# Reading a minibinder's interface with ribosome-binding factor A

The target, ribosome-binding factor A from Chloroflexus aurantiacus: MAKHRLQQVADTMQRVLGDVIQKELKDPRVGFATVTGVEVSADLQHAKVRISVMGSPEEREAAMAALQRARGFLRKRVAEEMSYMRFVPELHLIQDTSLDYTMHMDEVFRAIQHERLVNPPKLDDEQ

The starting design, a 77-residue minibinder: SRELRILRRLKERFERHYERYRKWLREVRERRRRGEDTEEDRETERILIEQIRRVKRWLKAVDEAIKAEEEKERRRQ

The predicted pose of the binder on its target:
Amino acid sequence: MAKHRLQQVADTMQRVLGDVIQKELKDPRVGFATVTGVEVSADLQHAKVRISVMGSPEEREAAMAALQRARGFLRKRVAEEMSYMRFVPELHLIQDTSLDYTMHMDEVFRAIQHERLVNPPKLDDEQ
Amino acid sequence: SRELRILRRLKERFERHYERYRKWLREVRERRRRGEDTEEDRETERILIEQIRRVKRWLKAVDEAIKAEEEKERRRQ
């Protein structure tokens, strides 16, 4: 599979997972959770899904636990939305903690850094 | 400016999250009013109220950041 098609798969998975997490999970402990990246293996068997969650350390732990419990449901929904590919990568949900190390400022700055991870500035826009 | 664009997009995302959780809370309270709620619904209601309070605080903070950034741009002119 060409690199362009692998990136399209990863981008689509990120959008689908983001929508499902925000709209279809029935555990409010998930809170404001964002899929910050998806990396799909070349053999399409595995997908690493990076997730950033907002909240206290305890709230973030609860959110990740809820997401891990829902992994089967998330995989099923990905399979349904991407049936044209005839495969279902195994999902590996990983907490993205990069915001934790940079967040020593007010909540707005933490929220701004979170937004930049989800919607990074395009290089052409700045140059 | 780039900063204002980022802040406004973040505000939109917080607003959508807020509205979704408010809709969910209304649904749980409607089941409770009909006597159809479960023990899990009552726990869900408690958590939803907490989460709504948090996003309201975030919305206030992002609005203040937008106003501050707009003031900075106005002073540069």
């Amino acid at each position: 599979m060409a690199k362009h098609r692998l990136q399209q798969v990863a981008d689509t998975m990120q959008r689908v997972l983001g929508d499902v997490i925000q709209k279809e999970l029935k555990d409010p402990r998930v809170g404001f959770a964002t899929v910050t990246g998806v990396e799909v293996s070349a053999d399409l068997q595995h997908a690493k899904v990076r997730i950033s969650v907002m909240g206290s350390p305890e709230e973030r732990e609860a959110a990740m636990a809820a997401l891990q419990r829902a992994r089967g449901f998330l995989r099923k929904r990905v399979a349904e939305e991407m049936s044209y590919m005839r495969f279902v990568p195994e999902l590996h949900l990983i907490q993205d903690t990069s915001l934790d190390y940079t967040m020593h400022m007010d909540e707005v700055f933490r929220a701004i850094q979170h937004e930049r991870l989800v919607n990074p500035p395009k290089l052409d826009d700045e140059q | 400016s780039r900063e204002l664009r980022i802040l406004r997009r973040l505000k939109e995302r917080f607003e959508r999250h807020y509205e979704r959780y408010r809709k969910w809370l209304r649904e749980v309270r409607e089941r409770r009013r009909r006597g159809e709620d479960t023990e899990e619904d009552r726990e869900t209601e408690r958590i939803l109220i907490e989460q709504i309070r948090r996003v309201k605080r975030w919305l206030k903070a992002v609005d203040e950041a937008i106003k501050a950034e707009e003031e900075k741009e106005r002073r540069r002119q």

The site centers on the target's stretch from Gln22 to Thr34, with Met54 and Glu59 alongside. It offers nonpolar surfaces at Pro28, Phe32 and Met54, exposed backbone groups for hydrogen bonding, and several charged side chains. The binder meets it with two helices.

All structures and binding effects here are computed, and none is measured. Each candidate is compared with the parent sequence, the best design up to that point.

## Candidate 1

Q: What happens when the binder's arginine 13 goes to methionine and glutamate 43 to arginine?

A: The candidate comes out far behind in the prediction, with no reliable pose. In the parent sequence, Arg13 rests on the target's Phe32 and hydrogen-bonds to Thr34, while Glu43 forms a salt bridge with the target's Arg29. Methionine cannot donate that hydrogen bond, and Arg43 would face a like charge. Either could be responsible.

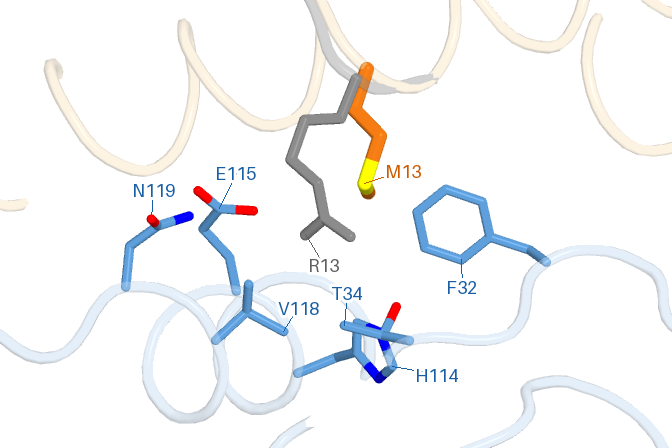
Arginine 13 to methionine, laid onto the earlier pose near Phe32 and Thr34, with the old side chain gray, the new one orange and target residues blue. Here and below, any dashes link polar atoms that lie close in one sampled model; the text follows the consensus of the predictions, so the two can differ.

## Candidate 2

Q: How does the binder fare with arginine 9 to glutamate and isoleucine 47 to lysine?

A: The pair is predicted to diminish binding sharply, and the pose becomes uncertain. Arg9 has no steady contact, but Ile47 packs against the target's Pro28 and Arg29. Lysine would trade that nonpolar packing for a positive charge beside an arginine, a plausible though unisolated cause.

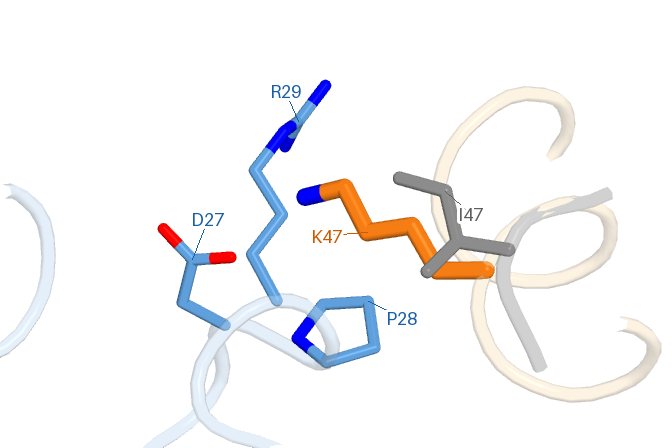
Isoleucine 47 to lysine, laid onto the earlier pose beside target Pro28 and Arg29.

## Candidate 3

Q: What does arginine 20 to phenylalanine do in the binder's first helix?

A: It is expected to hurt, and the model settles on no clear placement. Arg20 lies along the target's Gln22 and Lys23 and hydrogen-bonds to the Gln22 backbone. A phenyl ring can pack but has no donor, which probably matters on this polar patch.

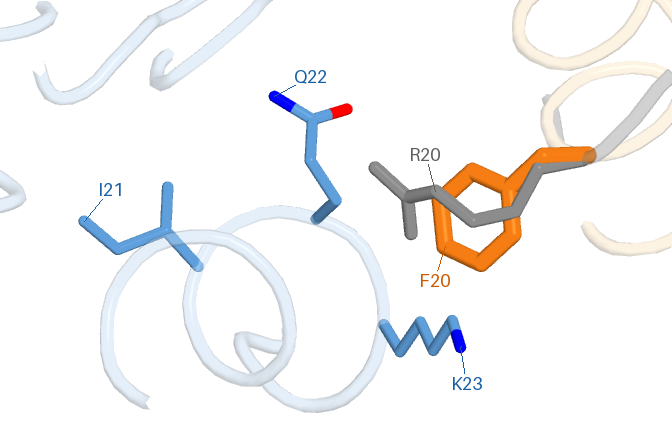
Arginine 20 to phenylalanine, laid onto the earlier pose near target Gln22 and Lys23.

## Candidate 4

Q: What follows from arginine 2 to tyrosine together with arginine 57 to leucine?

A: Predicted binding is about unchanged, so the parent sequence stays. Neither arginine holds a steady contact, and Leu57 makes none, but Tyr2 reaches the target's Pro121. The binder's Leu10 and Trp58 pick up target Ile112 and Glu107, while its Gln51 loses a hydrogen bond to the Pro28 backbone. New contacts need not add up to a gain.

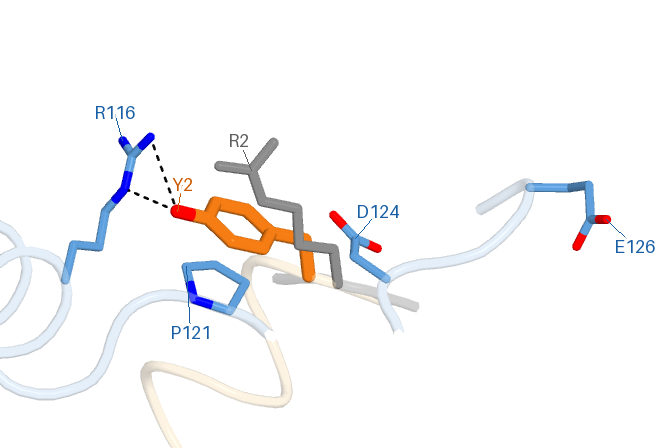
Arginine 2 to tyrosine, with target Arg116 and Pro121.

## Candidate 5

Q: And leucine 10 to phenylalanine, in the first helix?

A: This one falls behind in the prediction and lacks a dependable pose. Leu10 has no steady target contact in the parent sequence, so lost contacts do not explain it. The larger, rigid ring may simply fit poorly.

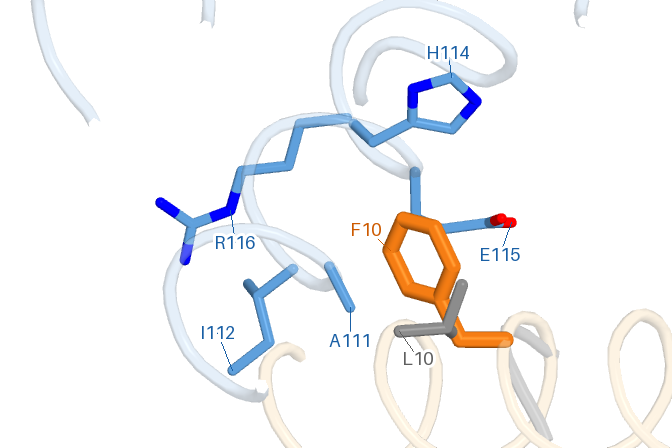
Leucine 10 to phenylalanine, laid onto the earlier pose near target Ala111, Ile112 and Glu115.

## Candidate 6

Q: What comes of reversing a charge in the second helix, arginine 57 to glutamate?

A: The mutation is predicted to boost binding, and Glu57 joins the parent sequence. Neither side chain steadily touches the target, and the binder's Gln51 even loses its hydrogen bond to the Pro28 backbone. The contacts offer no explanation, though better charge balance on this arginine-rich binder is one possibility.

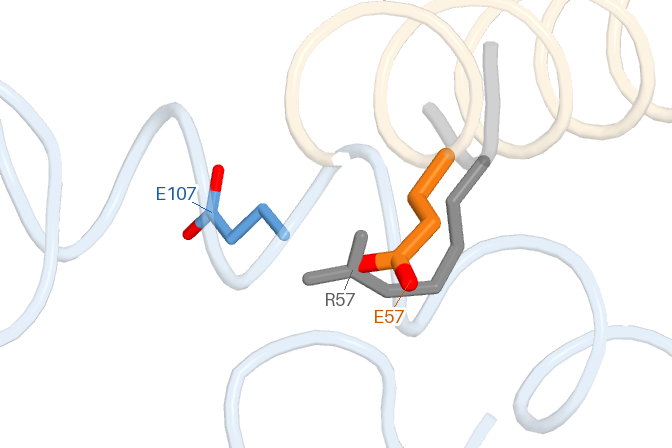
Arginine 57 to glutamate, with target Glu107.

## Candidate 7

Q: How does leucine 48 to proline play out?

A: It is expected to hurt badly, leaving no trustworthy pose. Leu48 packs on the target's Pro28 from within the second helix. Proline lacks the backbone NH that a helix needs, so it likely distorts the helix as well as shortening the side chain.

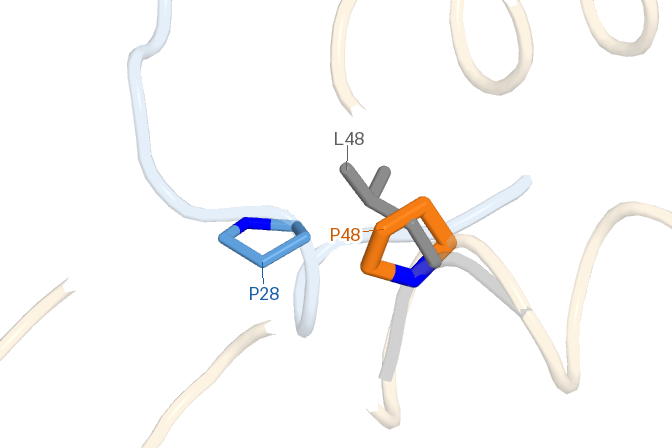
Leucine 48 to proline, laid onto the earlier pose beside target Pro28.

## Candidate 8

Q: What about leucine 48 to tyrosine?

A: Tyrosine comes out ahead in the prediction and is carried forward. It still packs on the target's Pro28, and aromatic faces often pair well with proline rings. The pose also shifts: the binder's Trp24 leaves target Asp27 for Lys23 and Leu25, and its Glu27 forms a salt bridge with Lys26, while Arg20 and Tyr21 give up hydrogen bonds to the Leu25 and Pro28 backbone. The gain may reflect this whole rearrangement.

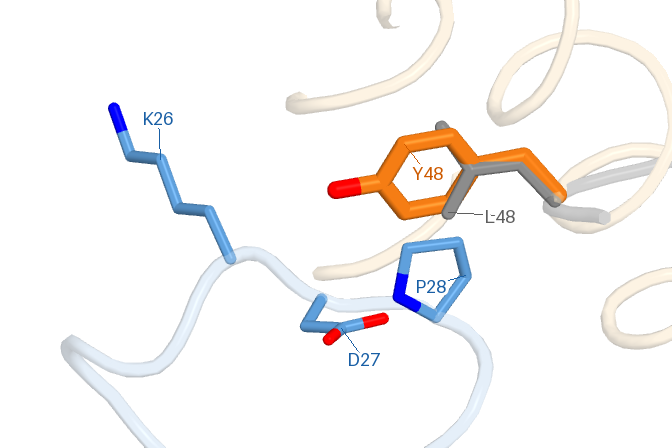
Leucine 48 to tyrosine near target Lys26, Asp27 and Pro28, with the old binder laid onto the new pose.

## Candidate 9

Q: Where do isoleucine 49 to alanine and tryptophan 58 to phenylalanine leave the design?

A: They leave it far behind in the prediction, without a settled pose. Trp58 spans the target's Phe32, Met54 and Ile112, and a smaller ring would cover less. Ile49 has no steady target contact but could support the binder's fold, so the two effects cannot be separated here.

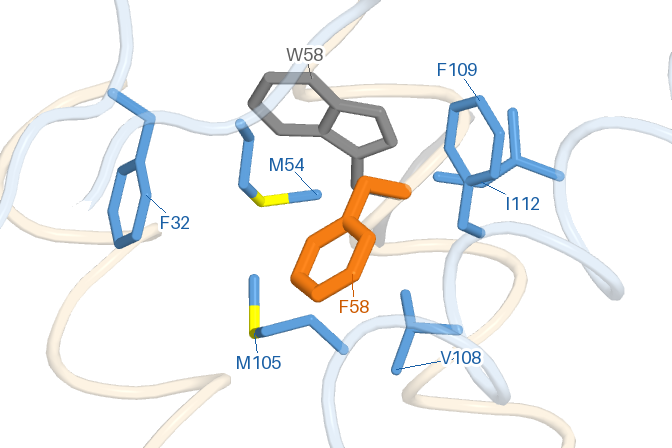
Tryptophan 58 to phenylalanine, laid onto the earlier pose among target Phe32, Met54 and Ile112.

## Candidate 10

Q: What if arginine 20 to phenylalanine is combined with threonine 44 to tyrosine?

A: A large drop in binding is predicted, and the placement is unreliable. In the parent sequence, Arg20 lies against the target's Gln22 and Lys23, and Thr44 against Pro28. Phe20 has already been unfavorable alone, but the added bulk at position 44 may contribute.

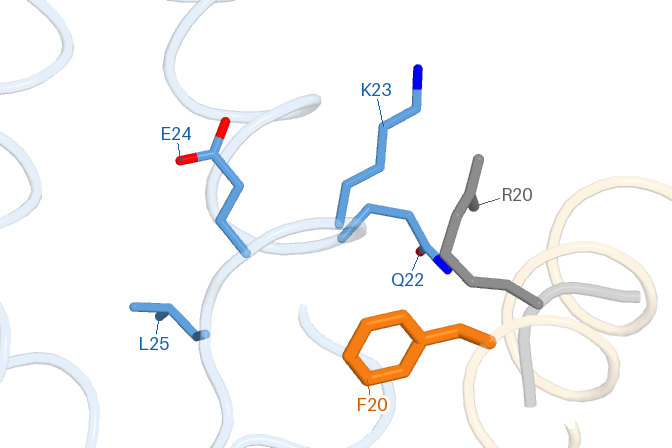
Arginine 20 to phenylalanine, with target Gln22, Lys23 and Leu25.

## Candidate 11

Q: What is the effect of shortening glutamine 51 to asparagine?

A: It is predicted to diminish binding. Gln51 only grazes the target's Pro28 and Gly31, whereas Asn51 packs on Phe32 in a shifted pose. The binder's Arg16 and Arg20 find new hydrogen bonds, but its Arg13 and Phe14 come off Phe32, and His17 off Gly31. That lost packing seems to outweigh the gains.

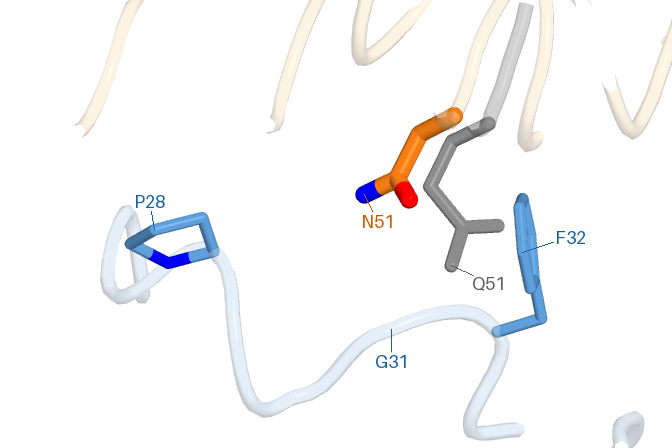
Glutamine 51 to asparagine, with target Pro28, Gly31 and Phe32.

## Candidate 12

Q: How does lysine 60 to tyrosine compare?

A: It comes out about level in the prediction and is not kept. Lys60 packs on the target's Glu115 and forms a salt bridge with it. Tyr60 keeps the packing and offers a hydrogen bond instead, apparently an even trade.

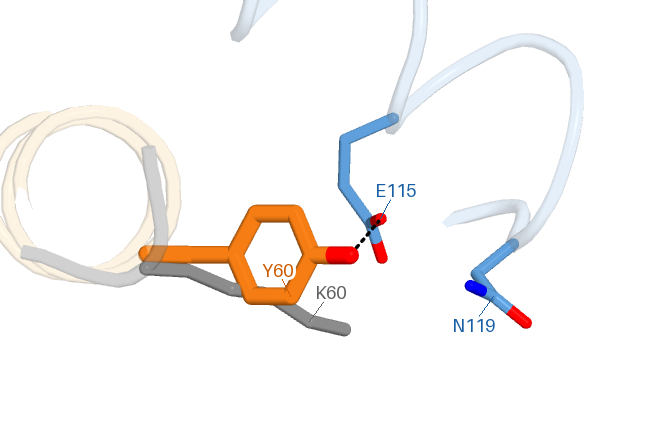
Lysine 60 to tyrosine, with target Glu115 and Asn119.

## Candidate 13

Q: What results from phenylalanine 14 to serine plus glutamate 43 to alanine?

A: Together they are expected to hurt greatly, and no firm pose emerges. Phe14 covers the target's Phe32 and Met54, which a small polar serine could hardly do. Glu43 now only brushes the target's Arg29, making Ser14 the likelier cause, though it is not tested alone.

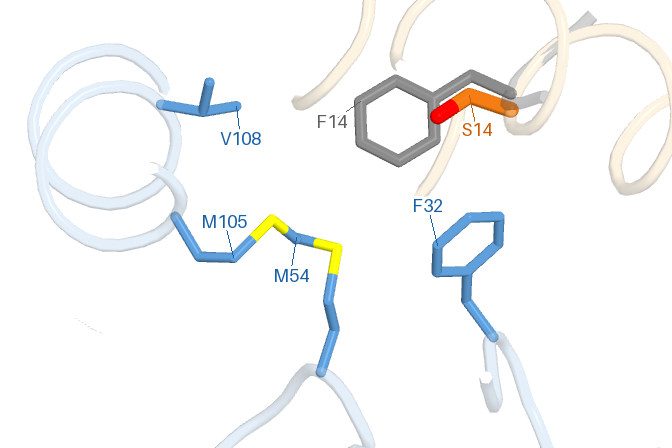
Phenylalanine 14 to serine, laid onto the earlier pose near target Phe32 and Met54.

## Candidate 14

Q: What does threonine 44 to tyrosine do by itself?

A: The candidate lands far behind in the prediction. Tyr44 packs on the target's Pro28, as threonine does. The binder's Tyr21 regains its hydrogen bond to the Pro28 backbone, while its Glu40 loses a salt bridge with Arg29. These modest changes do not clearly account for so large a drop.

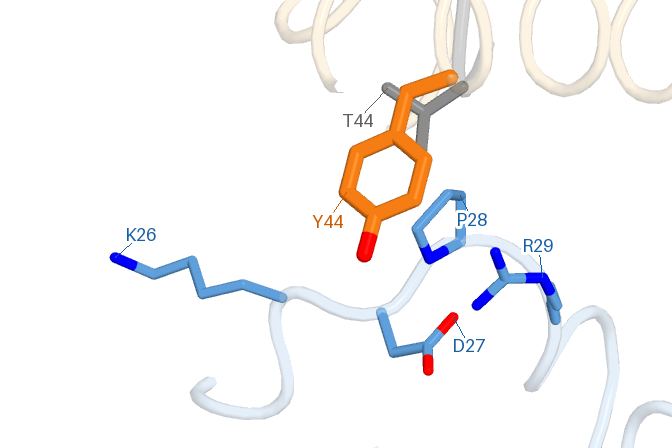
Threonine 44 to tyrosine, with target Asp27, Pro28 and Arg29.

## Candidate 15

Q: And threonine 44 to tyrosine along with valine 55 to alanine?

A: This pair is predicted to boost binding, and both mutations enter the parent sequence. Tyr44 again lies on the target's Pro28, and neither valine nor alanine at 55 makes a steady target contact. The pose shifts, bringing the binder's Arg2 to target Asn119 and Pro121, though also near the like-charged Arg116. The binder's Leu10, Arg20 and Trp24 lose packing on Met105, Gln22 and Lys23, respectively.

Only Ala55 separates this candidate from the previous one, so it makes the difference when Tyr44 is present, perhaps by letting the helices settle differently. Its effect alone is unknown.

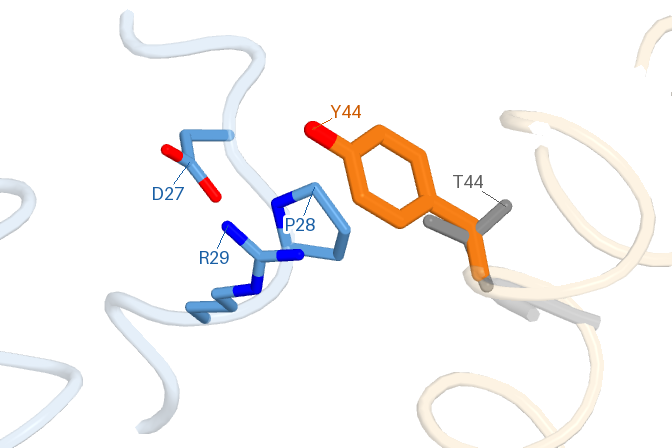
Threonine 44 to tyrosine near target Pro28 and Arg29, with the old binder laid onto the new pose.

## Candidate 16

Q: How do arginine 20 to phenylalanine and lysine 60 to tyrosine fare on this parent sequence?

A: Predicted binding falls steeply, and the pose is lost to uncertainty. Arg20 now hydrogen-bonds to the target backbone at Gln22, Lys23 and Leu25, which phenylalanine cannot do. Lys60 no longer has a steady contact, and Tyr60 was neutral earlier, so suspicion falls mainly on Phe20.

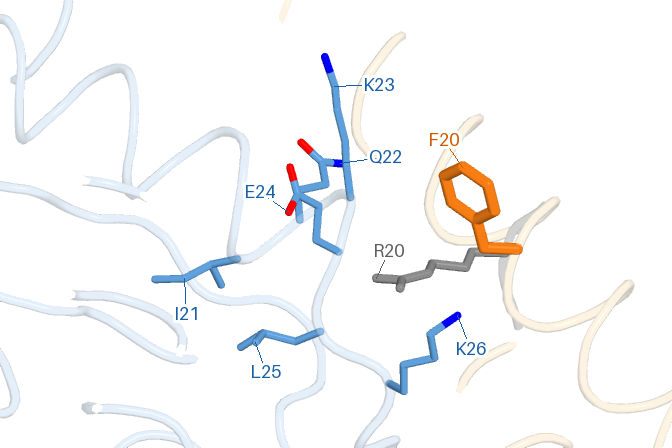
Arginine 20 to phenylalanine, laid onto the earlier pose near target Gln22, Lys23 and Leu25.

## Candidate 17

Q: What happens with tryptophan 58 to phenylalanine alone?

A: It is predicted to diminish binding greatly. Trp58 packs on the target's Phe32, Met54 and Val108 and hydrogen-bonds to Glu107. Phe58 retains only Met54 and adds Phe109, while the pose shifts and the binder's Arg2 leaves Asn119 and Pro121. Tryptophan's breadth and its ring NH both appear useful.

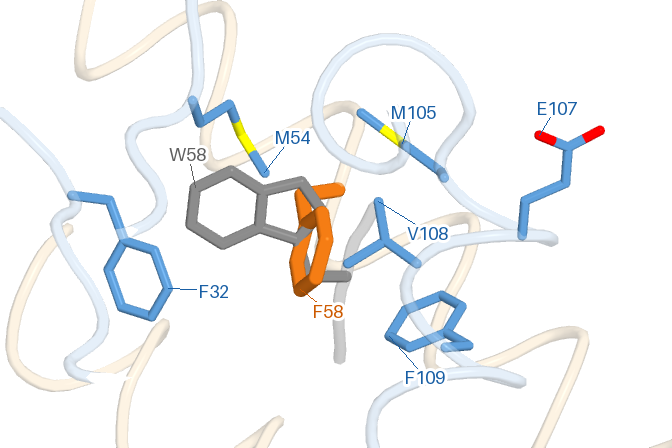
Tryptophan 58 to phenylalanine, with target Phe32, Met54, Glu107 and Phe109.

## Candidate 18

Q: What about arginine 16 to glutamine with tyrosine 21 to lysine?

A: The prediction puts this candidate far behind. Position 16 just skims the target's Gln22 either way. Tyr21 packs on Pro28 and hydrogen-bonds to the Pro28 and Gly31 backbone, whereas Lys21 hardly reaches Pro28. The binder's Trp24 also slips off that proline, and Gln51 moving onto it does not compensate. Losing the tyrosine is the probable, but unisolated, cause.

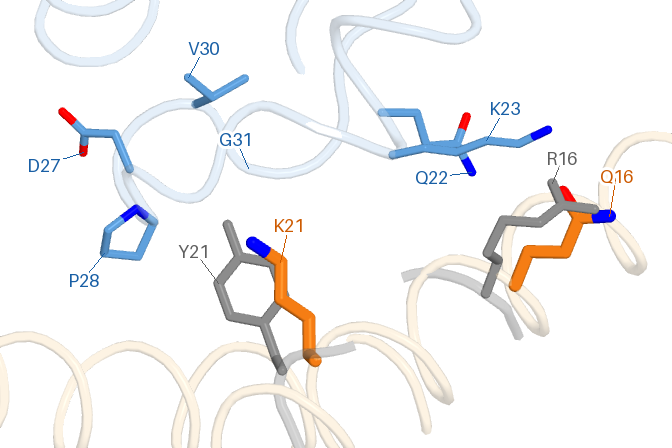
Tyrosine 21 to lysine and arginine 16 to glutamine, with target Gln22, Pro28 and Gly31.

## Candidate 19

Q: How does arginine 13 to phenylalanine turn out?

A: It is expected to hurt severely, with no convincing pose. Arg13 lies on the target's Phe32, hydrogen-bonds to Thr34 and the Ala33 backbone, and forms a salt bridge with Glu115. Phenylalanine could imitate only the packing, which suggests that the charged, hydrogen-bonding tip matters.

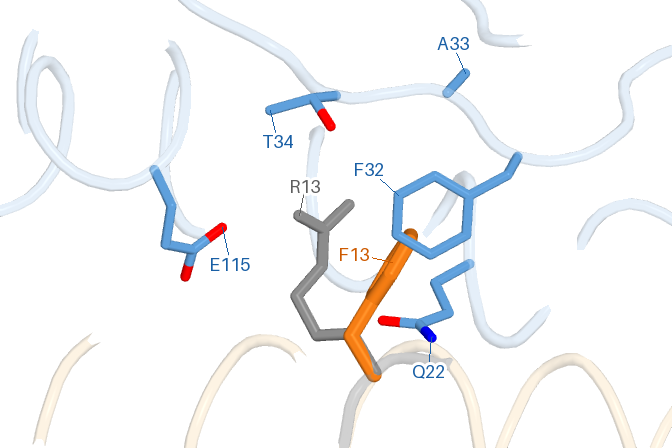
Arginine 13 to phenylalanine, laid onto the earlier pose near target Phe32, Ala33, Thr34 and Glu115.

## What the predictions favor

The best design is candidate 15, which carries threonine 44 to tyrosine, leucine 48 to tyrosine, valine 55 to alanine and arginine 57 to glutamate. It comes out far ahead of the start in the prediction, with a confidently modelled interface.

Its sequence: SRELRILRRLKERFERHYERYRKWLREVRERRRRGEDTEEDREYERIYIEQIRRAKEWLKAVDEAIKAEEEKERRRQ

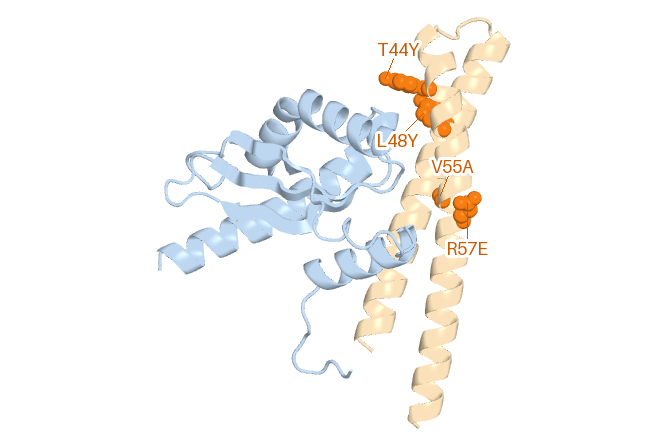
The whole final complex, with the target pale blue, the binder pale orange and the side chains that differ from the start as orange spheres.

The predictions favor broad aromatic side chains over the target's Phe32 and Met54, supplied by the binder's Phe14 and Trp58, the latter also bonding to Glu107. Around the target's Pro28 they favor a wrap of rings and nonpolar groups: Tyr21, Trp24, Ile47 and Tyr48, with Tyr44 favored only alongside Ala55.

At the polar edges they favor the binder's Arg13, reaching target Thr34 and Glu115, and Arg20, reaching the backbone from Gln22 to Leu25. Positions without steady target contact also count, as Ala55 and Glu57 show.

The changes to avoid, by these predictions, are nonpolar replacements for Arg13 or Arg20, a smaller ring at 58, phenylalanine at 10, asparagine at 51 and proline at 48 within the helix. Serine at 14 and lysine at 21 or 47 also look unfavorable, though each is seen only alongside another mutation.